The target is a DUF971 domain-containing protein from Pseudomonas. Its binding site combines an extended loop near the N-terminus, one face of a helix and a short strand.

Target sequence: MLASTSCTPLKVLTPRLADRLRVFNQCARTLQQMGVRLLRIEPMENSLTIEPAAGFKIVGTQPVTGYQRHPSAGSTRYVVQFQGVTLEWREPISATRPEDWAHSTVH

The starting design, an 86-residue minibinder: SLRRVKATIILRSPGIVNTFPVPLRVEDIEEAADAVIKYFADMFGMPDLKKKVKVTIKSDTEAVLVFKIRGEENIVEIYLEDRPPQ

The predicted pose of the binder on its target:
Amino acid sequence: MLASTSCTPLKVLTPRLADRLRVFNQCARTLQQMGVRLLRIEPMENSLTIEPAAGFKIVGTQPVTGYQRHPSAGSTRYVVQFQGVTLEWREPISATRPEDWAHSTVH
Amino acid sequence: SLRRVKATIILRSPGIVNTFPVPLRVEDIEEAADAVIKYFADMFGMPDLKKKVKVTIKSDTEAVLVFKIRGEENIVEIYLEDRPPQ
Repeated sequence: MLASTSCTPLKVLTPRLADRLRVFNQCARTLQQMGVRLLRIEPMENSLTIEPAAGFKIVGTQPVTGYQRHPSAGSTRYVVQFQGVTLEWREPISATRPEDWAHSTVH
Repeated sequence: SLRRVKATIILRSPGIVNTFPVPLRVEDIEEAADAVIKYFADMFGMPDLKKKVKVTIKSDTEAVLVFKIRGEENIVEIYLEDRPPQ
């Protein structure tokens, strides 16, 4: 059968890596269909970096697991697992909060 | 025979520049370009991407893909580390 060559989206060295990249792409596609902008795309790290507002919205509206919060000197890094992919975003600790949460601390 | 190559793939989009190295099993740069086209077609949900992409093979180790997504130009650069077959 001349057309029997089956192509994966990438012909990587191992089937496990190919499956991971397929899952990664599905997650990326889902986020884009939801209007989420991908700020950093790291397929080999199984990681997508997104805007903070999008990250918090996903946590509030979508099935996620593994929510982690990593504070540091000038910002907080947030991490979740969404559709088998690590989503992360970073919010500066001194950032102005949205108006609907605001009290006297809003700039 | 299939070659074990390390590909560096650079996606240049408006507001996004992303680089990912990946180990590939391909015979040549043309097969690598075809595989990469299919990968980005899947990532962006565009099954007809192959019909719309402009492919430039610059050498045995370098190719450039140019395509549009919703009117915005995307450029993919493919660089292979050439390794002889076993």

On the target, the loop runs from Thr8 to Leu13, the helix presents Leu17, Leu21, Asn25, Arg29 and Gln32, and the strand spans Leu39 to Ile41, with Pro43 and Met44 just beyond. The binder meets this surface with its first helix and second strand. Every structure and effect described here is predicted, and none comes from measurement. Each step makes substitutions in the running best, which at first is the starting design.

What happens with V22M in the binder's second strand and M43N in its first helix?

Result: The variant is predicted to bind far more weakly and has no reliable pose. Binder Val22 only grazes target Met44, but binder Met43 packs against target Asn25 and Ile41. A short, polar asparagine probably covers that patch poorly, although either substitution could be responsible.

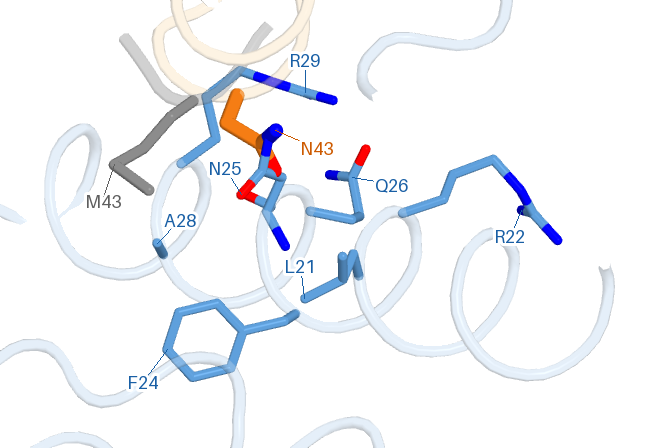
M43N overlaid on the earlier pose near target Asn25 and Ala28, with the old side chain gray, the new one orange and target residues blue. Dashes in these pictures mark polar contacts in a single prediction; the discussion ignores those that don't recur across predictions.

How does Y39V, in the first helix, affect binding?

Result: Predicted affinity is far lower. Binder Tyr39 rests against target Leu10, Leu21 and Asn25 and hydrogen-bonds to Asn25, whereas the valine variant cannot be placed with confidence. Valine presumably lacks the reach to bridge the target's loop and helix, and it has no hydroxyl.

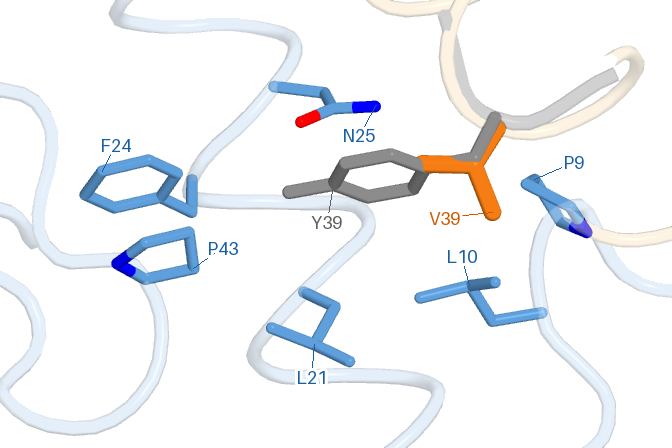
Y39V overlaid on the earlier pose, with target Leu10, Leu21 and Asn25.

What if the second strand takes F20I and L24F?

Result: This is a much poorer predicted binder, with no dependable pose. Binder Phe20 lies against target Pro43, while binder Leu24 brushes target Val12 and Leu13. Aromatic rings stack well on proline, so losing the ring may matter, but so may the added bulk at position 24.

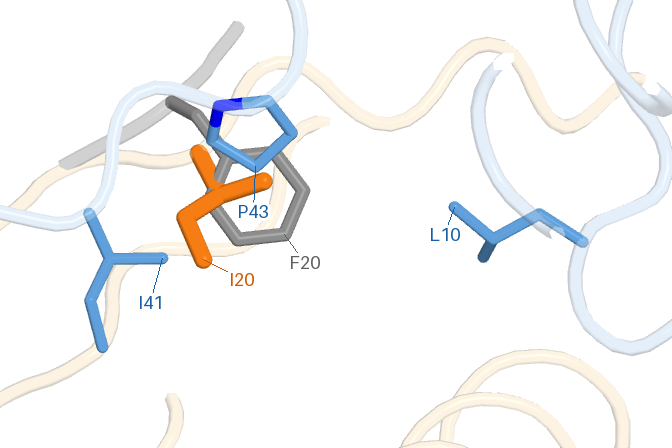
F20I overlaid on the earlier pose, with target Ile41 and Pro43.

What do two tyrosines, V36Y and M43Y, do in the first helix?

Result: They are predicted to destabilize the complex severely, leaving its arrangement uncertain. Binder Val36 has no lasting target contact, so a large ring there might disturb the binder's own packing. At position 43, tyrosine might bury its hydroxyl where methionine meets target Ile41. The two effects cannot be separated.

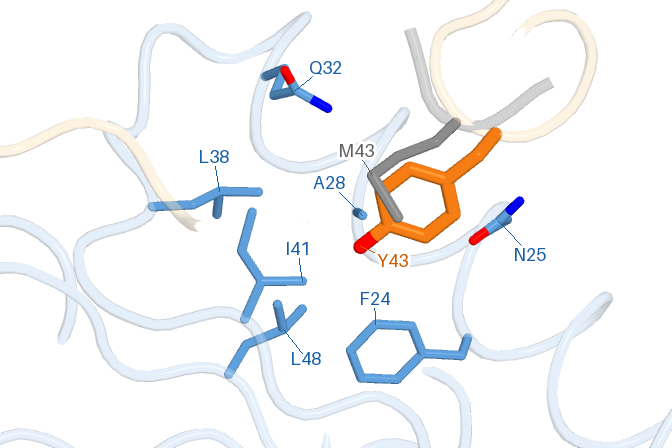
M43Y overlaid on the earlier pose, with target Ala28, Leu38 and Ile41.

How does the second strand respond to L24K and R25Y?

Result: Predicted affinity is much lower, and no clear pose emerges. Both original residues lightly touch target Val12, and binder Leu24 also brushes target Leu13. A charged lysine may suit these hydrophobic neighbours badly, though such faint contacts explain little.

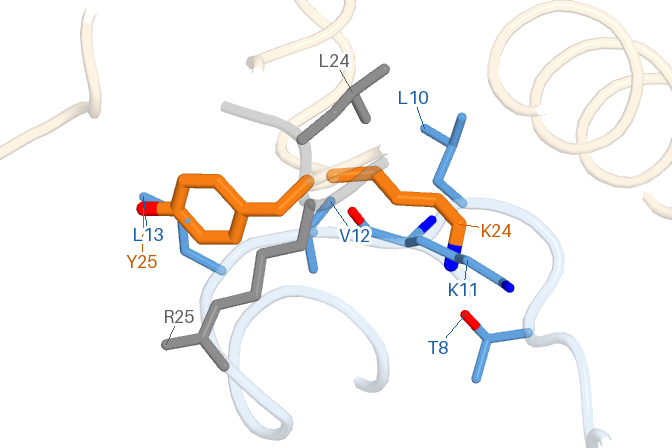
L24K and R25Y overlaid on the earlier pose, with target Lys11, Val12 and Leu13.

What follows from D42N, which keeps a helix side chain's shape and removes its charge?

Result: The design is predicted to bind far more weakly, without a trustworthy pose. Binder Asp42 forms a salt bridge with target Arg29 and a hydrogen bond with target Asn25. Asparagine can still hydrogen-bond, which suggests that the negative charge is what matters.

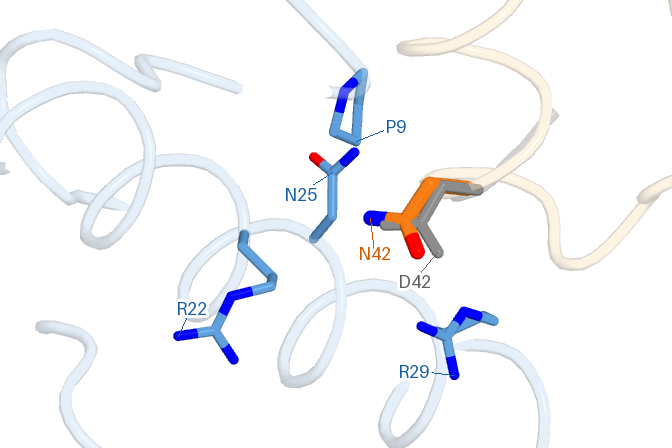
D42N overlaid on the earlier pose, with target Asn25 and Arg29.

And what of E31Y with D42I, both in the first helix?

Result: The pair gives a far poorer predicted binder whose placement is unresolved. Isoleucine can reproduce neither the salt bridge to target Arg29 nor the side-chain hydrogen bond to target Asn25. Binder Glu31 has no steady target contact here, but its replacement may also contribute.

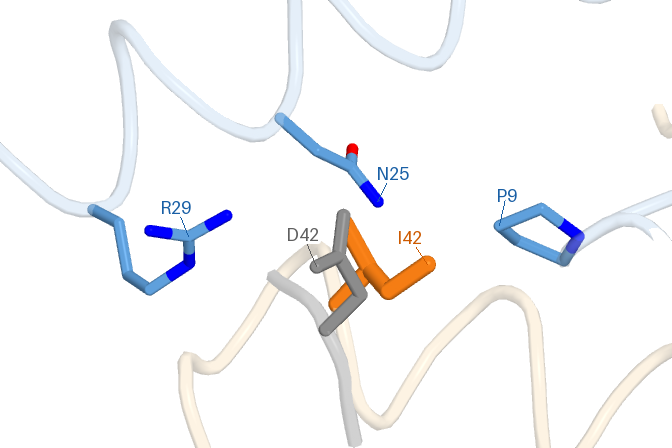
D42I overlaid on the earlier pose, with target Pro9, Asn25 and Arg29.

What does E31I do on its own?

Result: It is predicted to destabilize the complex greatly, and no convincing pose remains. Since binder Glu31 makes no persistent contact in the starting design, the contacts do not explain this outcome.

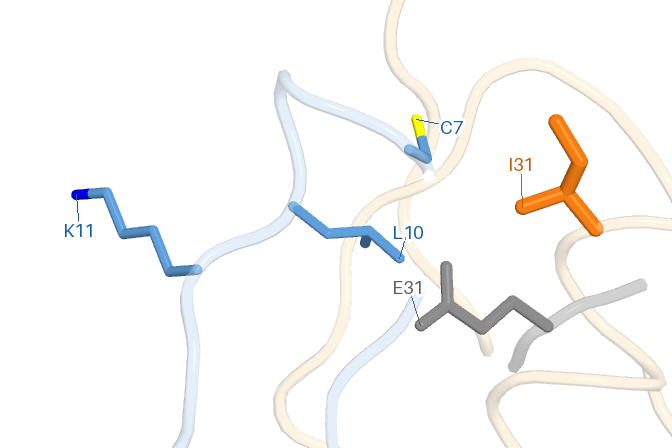
E31I near target Cys7, Leu10 and Lys11.

One helical turn along, how does A35Q fare?

Result: The variant is predicted to bind far more tightly and becomes the running best. Binder Ala35 scarcely reaches target Leu10. Glutamine packs against target Leu10 and Lys11 and hydrogen-bonds to the Lys11 backbone. An extended loop leaves backbone groups available, and glutamine appears to have the length and polar tip to use them.

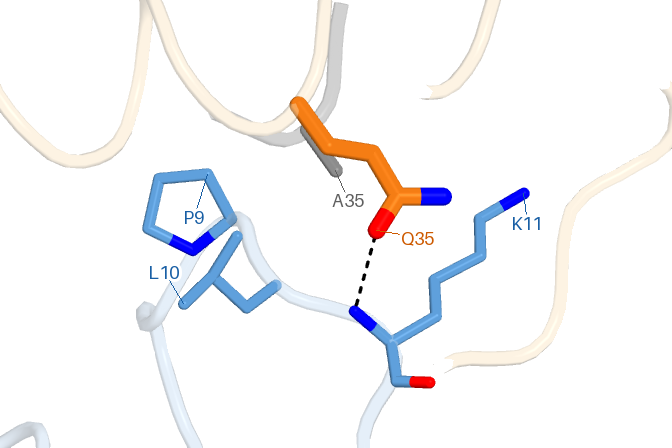
A35Q beside target Pro9, Leu10 and Lys11.

With Gln35 carried forward, what comes of S13Q in the first strand and M43F in the first helix?

Result: Predicted affinity is higher, and both substitutions join the running best. Binder Phe43 keeps methionine's contacts with target Asn25, Gln32 and Ile41 and adds Ala28 and Leu38, so it probably fills the hollow between helix and strand more fully. Binder Gln13 just grazes target Ile41, where serine had no steady contact, but may share the credit. Elsewhere, binder Asn18 gains a hydrogen bond to the target Leu39 backbone, while some contacts lapse, including that of binder Phe44 with target Gln32.

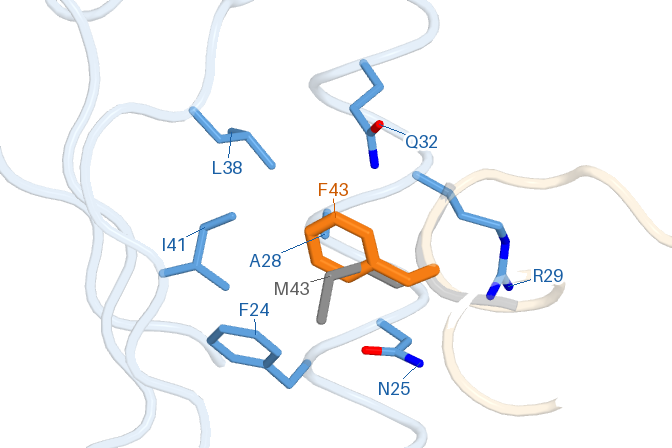
M43F among target Asn25, Ala28, Leu38 and Ile41.

What happens when Q35R puts a longer, charged side chain beside the target's loop?

Result: The design is a much poorer predicted binder. Arginine lies against target Pro9, giving up glutamine's packing on target Leu10 and Lys11 and its hydrogen bond. Binder Pro23 and Leu24 also lose packing on the loop. Length alone seems insufficient, and a positive charge near target Lys11 may be unwelcome.

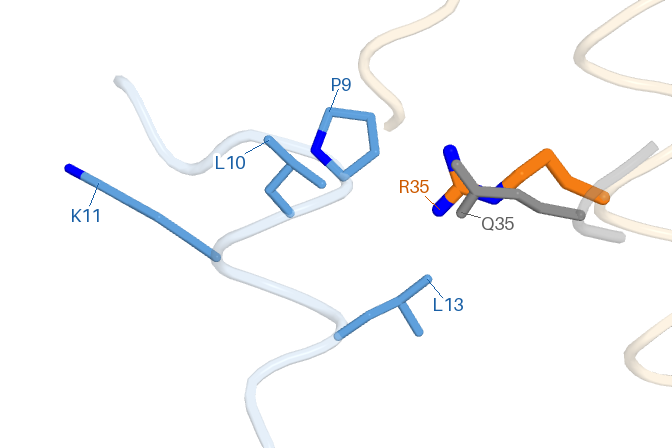
Q35R beside target Pro9, Leu10 and Lys11.

How do tryptophans in the strand and helix, P23W and D42W, change things?

Result: They are predicted to destabilize the complex heavily, with no credible pose. Binder Pro23 nestles against target Leu13 and Leu17, where tryptophan may be too large. Replacing binder Asp42 again removes the charge facing target Arg29, which could be enough by itself.

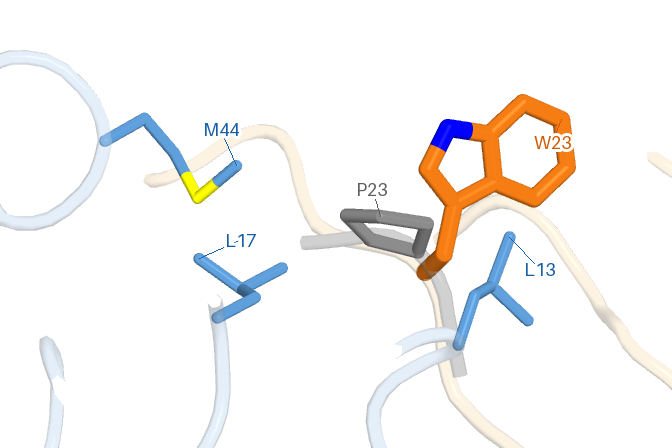
P23W overlaid on the earlier pose, with target Leu13, Leu17 and Met44.

What is the effect of R25E in the strand with F43H in the helix?

Result: Predicted affinity is far lower, and the binder cannot be reliably positioned. In the running best, binder Arg25 pairs backbone to backbone with target Lys11 and hydrogen-bonds to the backbone of target Val12 and Leu13. Glutamate's side chain cannot donate such bonds, and histidine is more polar than phenylalanine for the hollow by target Leu38. Either could account for the loss.

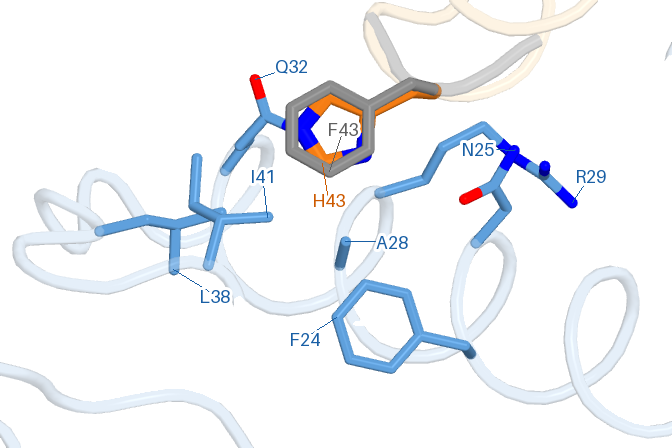
F43H overlaid on the earlier pose, with target Ala28, Leu38 and Ile41.

What about two leucines, V22L in the second strand and R83L in a loop near the binder's C-terminus?

Result: This variant is predicted to bind more tightly, and both substitutions are carried forward. Binder Leu83 packs against target Leu13, where arginine had no steady contact. Position 22 trades a light touch on target Leu10 and Val12 for one on Leu21. Binder Pro23 gains a backbone-to-backbone hydrogen bond with target Leu13, and packing on target Leu10 shifts from binder Leu24 and Gln35 to Lys38. A closer fit around Leu13 may explain the gain, though neither substitution is tested alone.

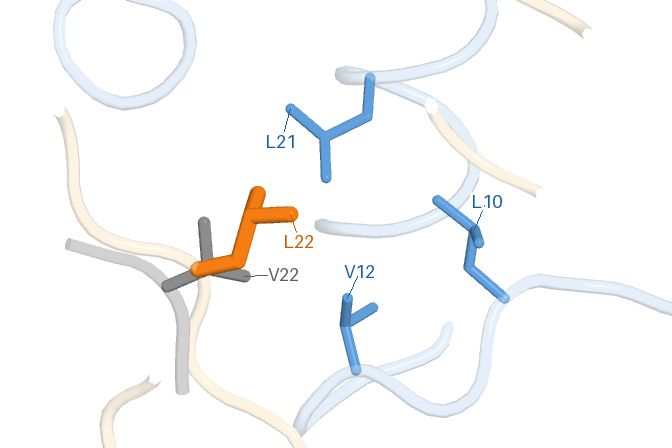
V22L near target Leu10, Val12 and Leu21.

Where does F43V, together with the loop substitution D48N, leave the design?

Result: It is predicted to bind more weakly. Binder Val43 retains contact with target Asn25 and Gln32 but no longer reaches Ala28, Leu38 or Ile41. Position 48 has no steady target contact before or after, so an underfilled hollow is the likelier cause.

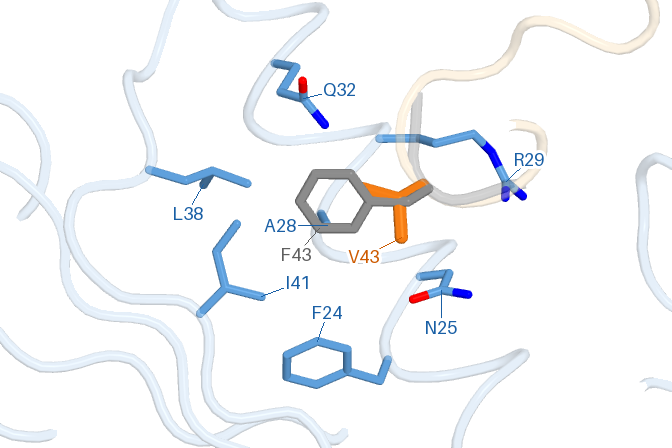
F43V among target Asn25, Ala28, Leu38 and Ile41.

How does L24M, in the second strand, compare?

Result: Predicted affinity is essentially unchanged, and the running best keeps leucine. Binder Leu24 packs against target Val12, whereas methionine skims target Lys11, Val12 and Leu13, and binder Lys38 loses its packing on target Leu10. A flexible hydrophobic residue of similar size seems to be tolerated.

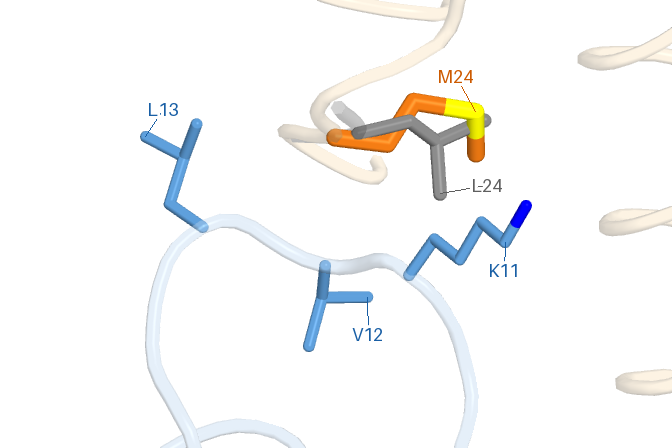
L24M beside target Lys11, Val12 and Leu13.

What if neighbouring helix positions take K38Y and Y39Q?

Result: The variant is a far poorer predicted binder and has no well-defined pose. Binder Lys38 hydrogen-bonds to target Thr8, binder Tyr39 to target Asn25, and both pack against target Leu10. Losing the ring at position 39 is a plausible cause, as with Y39V, but losing the lysine may add to it.

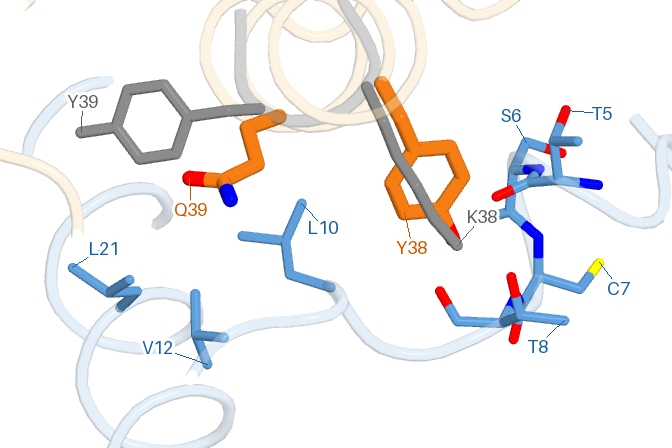
K38Y and Y39Q overlaid on the earlier pose, with target Thr8, Leu10 and Leu21.

The best design overall carries S13Q, V22L, A35Q, M43F and R83L. It is predicted to bind far more tightly than the starting design, with a confidently modelled interface.

Final sequence: SLRRVKATIILRQPGIVNTFPLPLRVEDIEEAADQVIKYFADFFGMPDLKKKVKVTIKSDTEAVLVFKIRGEENIVEIYLEDLPPQ

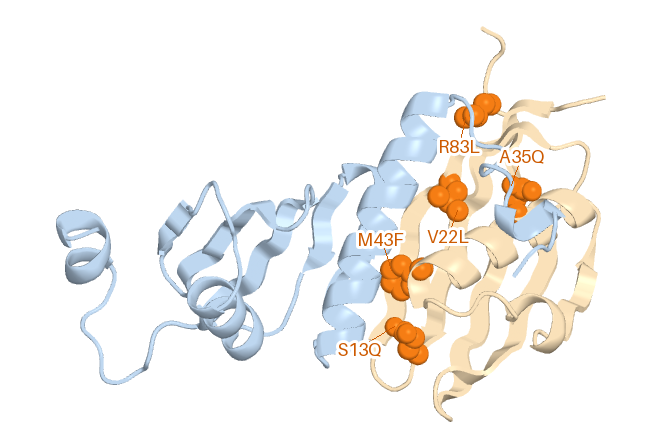
The whole final complex, with the target pale blue, the binder pale orange and side chains that differ from the start as orange spheres.

The predictions favor a binder that holds the target's loop, helix and strand together. Along the binder's helix, they favor glutamine at 35 for the target Lys11 backbone, tyrosine at 39 to span target Leu10 and Asn25, and negatively charged aspartate at 42 for target Arg29, each supported by a single substitution. Paired substitutions point to a large nonpolar side chain at 43, preferably phenylalanine, against target Ala28, Leu38 and Ile41. Binder Lys38, bonded to target Thr8, also looks worth keeping, as does Glu31, which forms a salt bridge with target Lys11 in the final model.

Along the binder's second strand, the favored arrangement has Asn18 hydrogen-bonding to the target's strand, Phe20 against target Pro43, and leucine or methionine at 24 beside target Val12. Binder Pro23 and Arg25 pair with the target loop's backbone, while binder Leu83 helps cover target Leu13.

The predictions argue against removing the charge at 42, placing isoleucine at 31 or arginine at 35, or losing the ring at 39. Less certainly, because the substitutions came in pairs, they disfavor small or polar residues at 43 and aromatic or positively charged ones at 24.